Target, a DUF1450 domain-containing protein from Bacillaceae: MRVAKFCKRNIEATEAGKVINILQRDYQGIVEPIVVGCFKRCLECRVTPFCRIQLTTIEAKNVNALVKKIIQTVNERP

Starting antibody Fv: VH: QVQLVQSGGGLVKPGGSLRLSCAASGFTFKDYAMSWIRQAPGKGLEWVSDIFQYYNYTEYADFVKGRLTISRDNVKNSMYLHMNSLRVEDTAVYYCARSYGAEQVWGQGTLVTVSA VL: EIVMTQSPGTLSLSPGETATLSCRASQMVSSNHVAWYQQRRGQAPRLLIYGASRRATDTPDRFRGSGSGTDFILTISRLEPEDFAVYYCQYRFGSNRTFGQGTKLEIK

The site spans target helix residues from K8 to D26, a strand from E32 to V35, and loop residues including M1, T14 and Q28 to I30. Numbering runs sequentially along each chain. Antibody residues are marked VH or VL, and unmarked residues belong to the target. Nothing here is measured: structures and outcomes alike come from computation.

The first trial is VH F52→Q + Y54→H + Y100→W. In CDR-H2, VH F52 rests on N21 and R25, and VH Y54 covers I11, G17, I20 and N21. In CDR-H3, VH Y100 lies against Q24 and R25. Against the starting design, predicted binding is weaker. The model cannot place this variant reliably, so contacts offer no explanation.

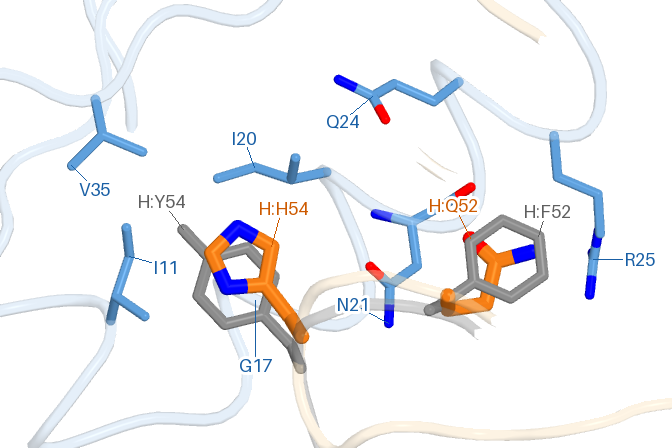
VH Y54→H and F52→Q near I11, N21 and R25, with old side chains gray, new ones orange and target residues blue. Throughout, dashed lines are the polar contacts of just the one model drawn; the text follows the consensus of the predictions, so the two can differ.

The next trial, VH Y100→F + VL F93→Y, removes a hydroxyl beside Q24 and R25 and adds one to the CDR-L3 ring on D26. The result is probably a better binder, by prediction, and becomes the working design. VH F100 keeps Q24, and VL Y93 keeps D26. VH F52 gains Q24 and VH Y57 packs against R25, although VH E59 loses its salt bridge to R25. Resettled aromatic packing may explain the gain.

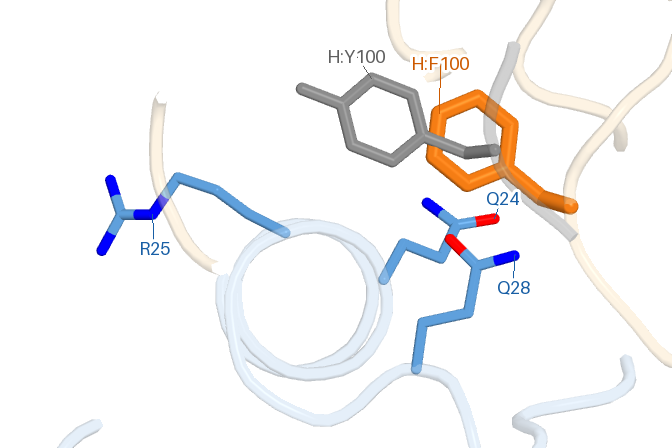
VH Y100→F beside Q24, R25 and Q28.

VH Y54→F + Y57→E changes the ring over I11, G17 and I20 and the tyrosine hydrogen-bonded to R25. This variant is predicted to bind more tightly than the working design, and both mutations are kept. VH F54 retains the packing and a backbone hydrogen bond to N21. VH E57 hydrogen-bonds to N21 and forms a salt bridge with R25, while the VH E59 bridge returns. Plausibly, a plain ring suits the nonpolar patch and two acids suit the arginine.

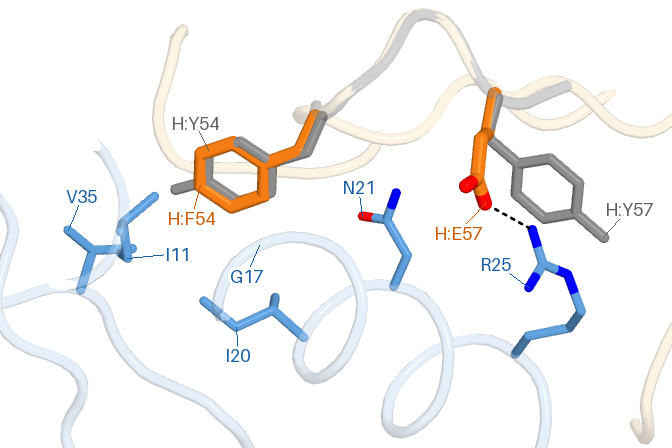
VH Y54→F and Y57→E with I11, I20, N21 and R25.

VH F52→G + F54→Y removes the ring spanning N21, Q24 and R25 and restores the hydroxyl near I11 and I20. Compared with the working design, modelled binding is weaker. VH Y54 makes much the same contacts, but VH G52 only grazes N21 and the antibody shifts. Lost packing against the helix is a likely cause.

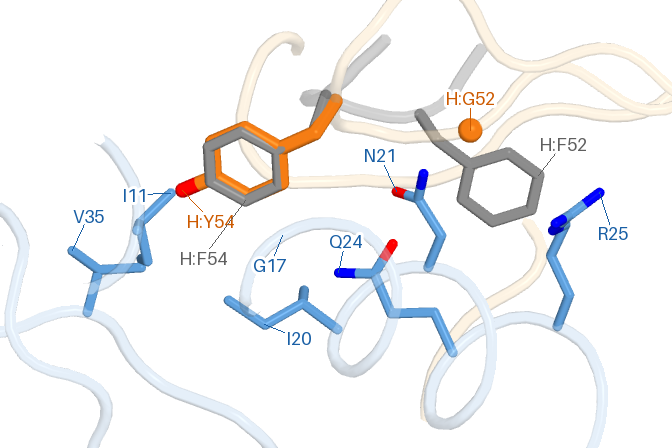
VH F54→Y and F52→G along I20, N21, Q24 and R25.

In VH Y55→Q + VL Y93→R + G94→F, the outgoing VH tyrosine covers G17 and K18, the VL tyrosine touches D26, and the glycine's backbone bonds to R25 and D26. The prediction is a far worse binder. VH Q55 keeps only K18, VL R93 touches D26 without a salt bridge, and VL F94 loses the R25 bond. These losses may add up.

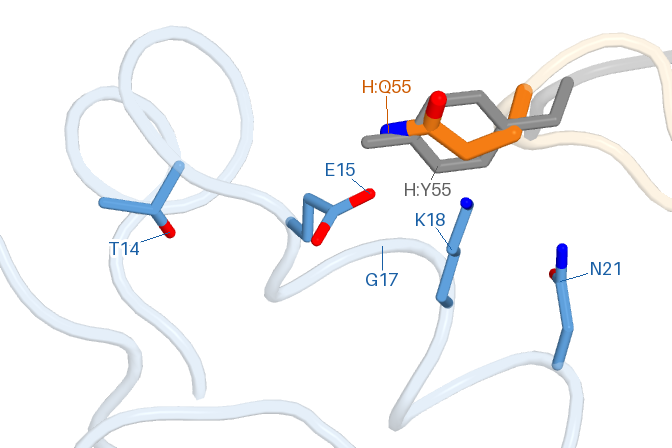
VH Y55→Q near T14, G17 and K18.

VH F52→G + VL Y50→R takes away the ring on N21, Q24 and R25, along with a framework tyrosine that packs on M1 and bonds to its backbone. The variant is expected to bind less tightly. VL R50 finds Q28 and G29, hydrogen-bonding to the former, but VH G52 again scarcely reaches N21. The new contacts apparently cannot replace two rings.

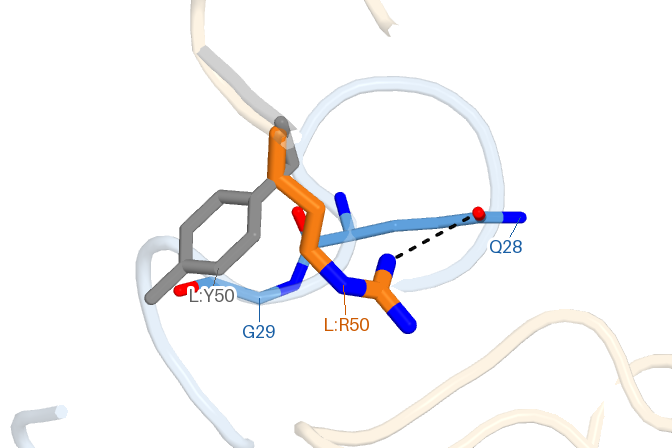
VL Y50→R by Q28 and G29, with the old binder overlaid on the new pose.

VH D31→N + F52→I + VL R54→H alters a CDR-H1 contact with V35, the same helix-facing ring, and a CDR-L2 residue that brushes M1 and G29. Set against the working design, it is computed to be weaker. VH N31 makes a backbone bond to Q24, VL H54 just reaches I30, and VH I52 packs only on N21. Hydrophobicity without a ring's breadth may be insufficient at VH 52.

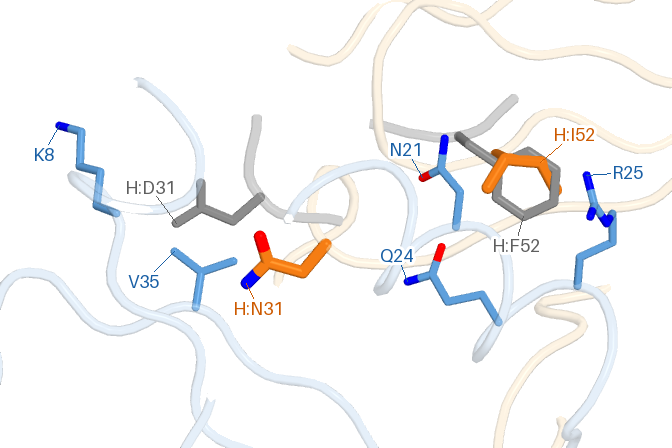
VH F52→I and D31→N among N21, Q24, R25 and V35.

VH S99→V + G101→N + A102→Q enlarges three small CDR-H3 residues. The serine skims Q28, the glycine skims M1, Q28 and E32, and the alanine makes a backbone bond to E32. The model suggests a better binder, which becomes the working design. VH V99 makes a backbone bond to Q28, VH N101 packs against and hydrogen-bonds to E32, and VH Q102 rests on M1. Together they seem to fill a loosely contacted region.

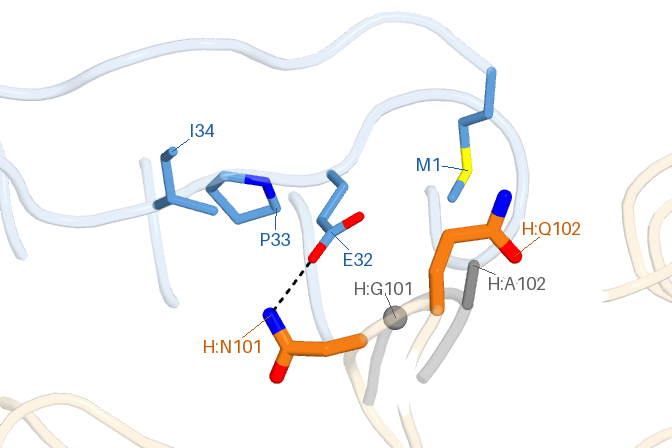
VH G101→N and A102→Q beside M1, E32 and I34.

VH Y55→T + VL G94→Y replaces the tyrosine that covers G17 and K18 and bonds to the T14 backbone, plus the glycine bonded to R25 and D26. This variant is predicted to hold the target less tightly. VH T55 gives up T14 and G17 and hydrogen-bonds to N21, while VH F54 and VH E57 lose their bonds to it. VL Y94 adds packing but drops the D26 bond. Disturbed hydrogen bonding may outweigh the added surface.

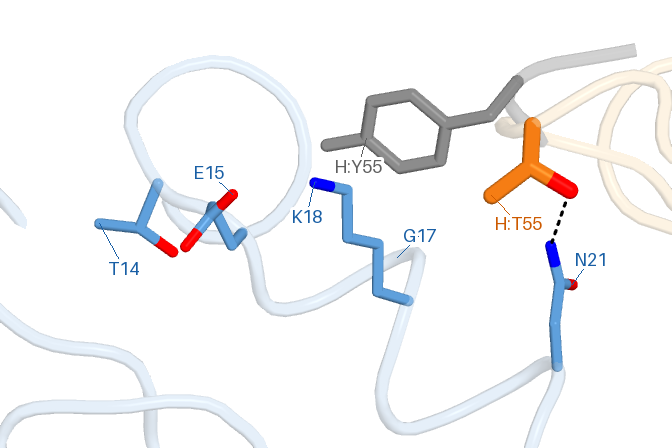
VH Y55→T near T14, G17, K18 and N21.

VH Q53→R + V99→S changes residues hydrogen-bonded to Q24 and Q28, respectively. Relative to the working design, expected binding is weaker. The pose moves, VH R53 makes a backbone bond to N21 instead, and VH S99 hardly meets Q28. Losing both glutamine anchors is a plausible reason.

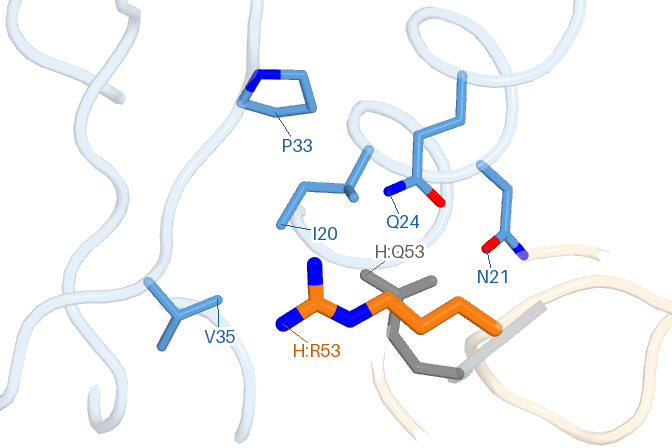
VH Q53→R near N21, Q24 and V35.

VH Q53→A + F54→L trims the partner of Q24 and the ring now covering I11, G17, I20 and V35. By prediction, this is a much worse binder. VH A53 loses the hydrogen bond, VH L54 no longer reaches I11 or V35, and the antibody repositions. Leucine seems too small for the whole patch, though the lost bond may matter too.

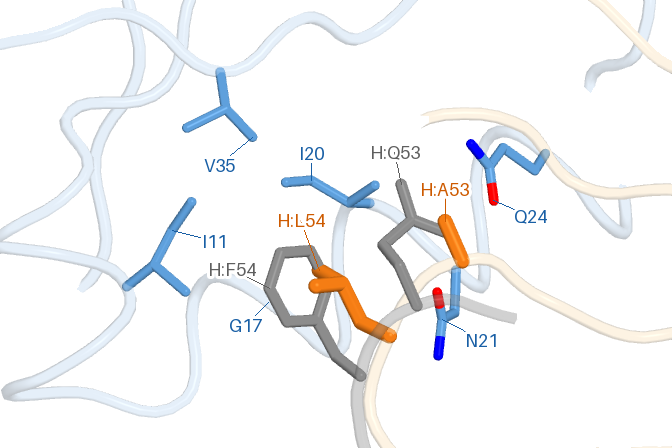
VH F54→L and Q53→A facing I11, I20, Q24 and V35.

VH E59→K + VL Y50→V reverses a charge paired with R25 and shrinks the ring on M1 and G29. The modelled variant binds less tightly. VH K59 puts positive charge beside R25, VL V50 keeps only G29, and the pose shifts. Repulsion and reduced packing could both contribute.

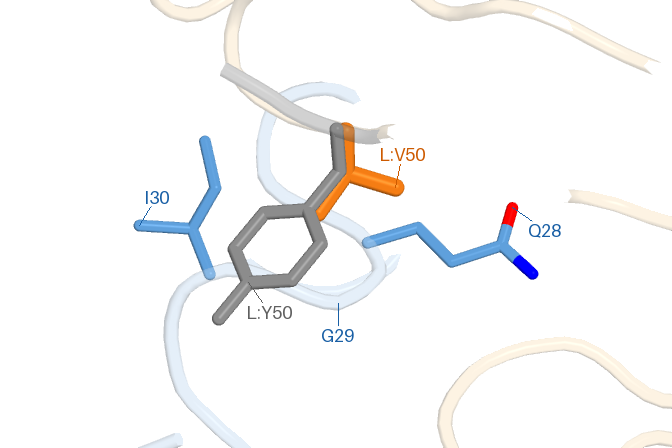
VL Y50→V by Q28, G29 and I30, with the old binder overlaid on the new pose.

VH E59→M + N101→R replaces that same R25 partner and the asparagine bonded to E32. Against the working design, predicted binding is equivalent, and the mutations are not kept. VH M59 packs on R25, which loses both salt bridges, while VH R101 forms one with E32 and reaches I34. The gains and losses may cancel.

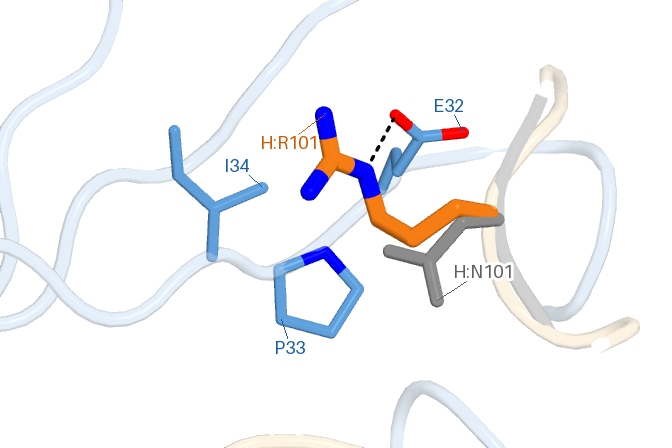
VH N101→R beside E32, P33 and I34.

VH Q53→R + F54→Y revisits the Q24 hydrogen bond and the ring on the nonpolar patch. The computed result is probably a worse binder. VH R53 loses the Q24 bond and VH Y54 loses V35. Those losses appear to outweigh a new salt bridge between VH E57 and K18.

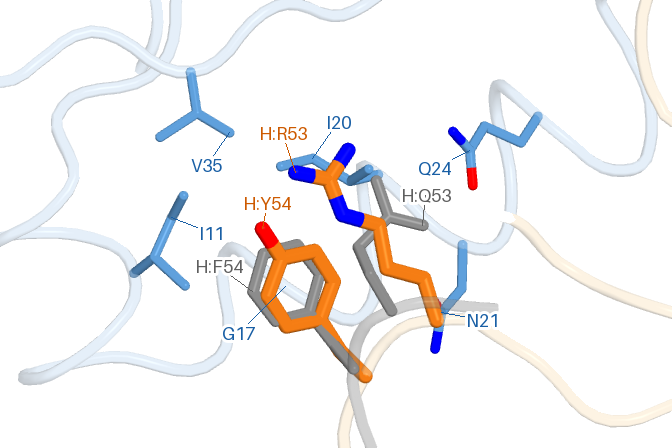
VH F54→Y and Q53→R with I11, I20, Q24 and V35.

VH F54→Y + V99→S + F100→D alters the same ring, the valine bonded to Q28, and the phenylalanine lying on Q24 and Q28. This variant is expected to bind less tightly. VH Y54 again misses V35, VH S99 loses its bond, and VH D100 trades packing for a negative charge near E32, where it is likely repelled.

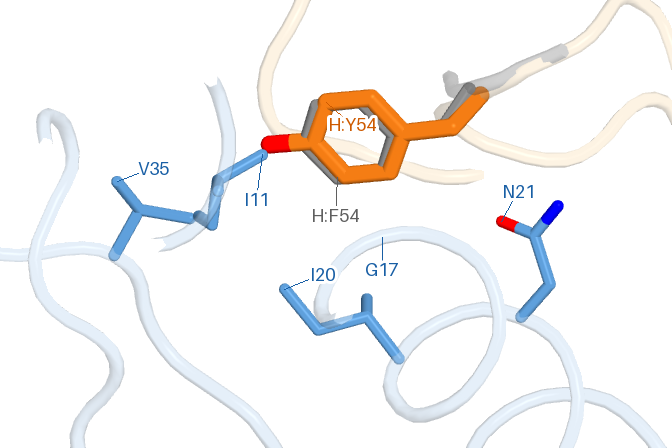
VH F54→Y over I11, G17, I20 and V35.

VH Q53→Y + F54→L replaces the partner of Q24 and the ring on I11, G17, I20 and V35, moving the aromatic one position earlier. Compared with the working design, predicted binding is far weaker. VH Y53 takes over the whole patch, leaving VH L54 only its backbone bond to N21. The side-chain bond to Q24 disappears, as does the VH Y55 bond to T14. Covering the patch seems insufficient without these neighboring bonds, though the contacts do not fully explain so large a drop.

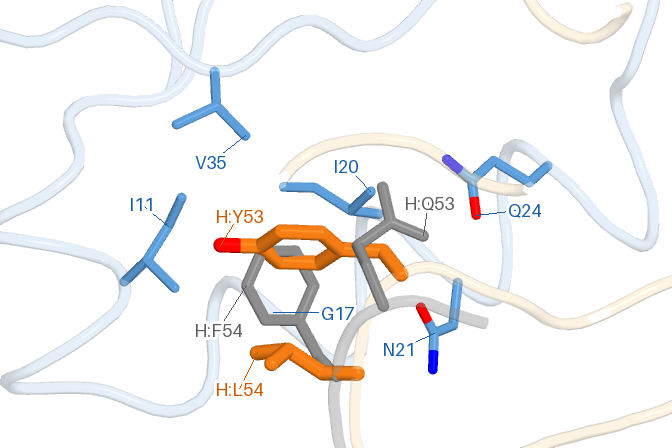
VH Q53→Y and F54→L against I11, I20, Q24 and V35.

The best design carries VH Y54→F + Y57→E + S99→V + Y100→F + G101→N + A102→Q and VL F93→Y. It is predicted to bind far better than the start, with moderate confidence in the modelled interface.

Its sequence: VH: QVQLVQSGGGLVKPGGSLRLSCAASGFTFKDYAMSWIRQAPGKGLEWVSDIFQFYNETEYADFVKGRLTISRDNVKNSMYLHMNSLRVEDTAVYYCARVFNQEQVWGQGTLVTVSA VL: EIVMTQSPGTLSLSPGETATLSCRASQMVSSNHVAWYQQRRGQAPRLLIYGASRRATDTPDRFRGSGSGTDFILTISRLEPEDFAVYYCQYRYGSNRTFGQGTKLEIK

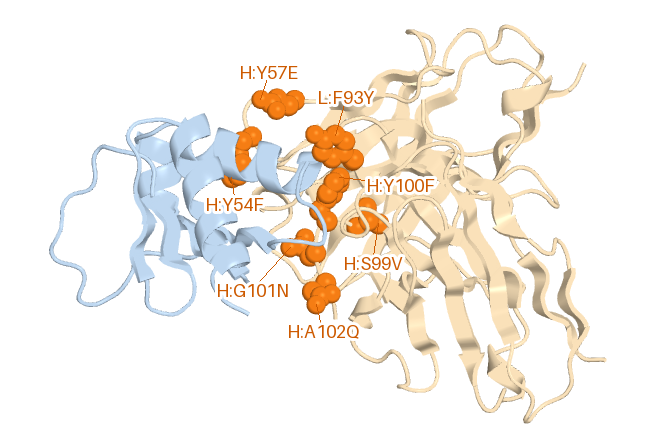
The final complex, with the target pale blue, the binder pale orange and side chains that differ from the start as orange spheres.

Every trial combines mutations, so each position's preference is an inference. The predictions favor an aromatic CDR-H2: phenylalanine at VH 52 across N21, Q24 and R25, phenylalanine at VH 54 on I11, G17, I20 and V35, and tyrosine at VH 55 over G17 and K18. Polar partners complete this surface, with glutamine at VH 53 for Q24 and acids at VH 57 and 59 for R25. In CDR-H3, they favor valine at VH 99 and phenylalanine at VH 100 by Q28, a hydrogen-bond donor at VH 101 for E32, and glutamine at VH 102 on M1. The favored light chain keeps tyrosines at VL 50 and 93 and glycine at VL 94. They disfavor shrinking the CDR-H2 rings, losing the side-chain bond to Q24, adding bulk at VL 94, and placing positive charge beside R25 or negative charge beside E32.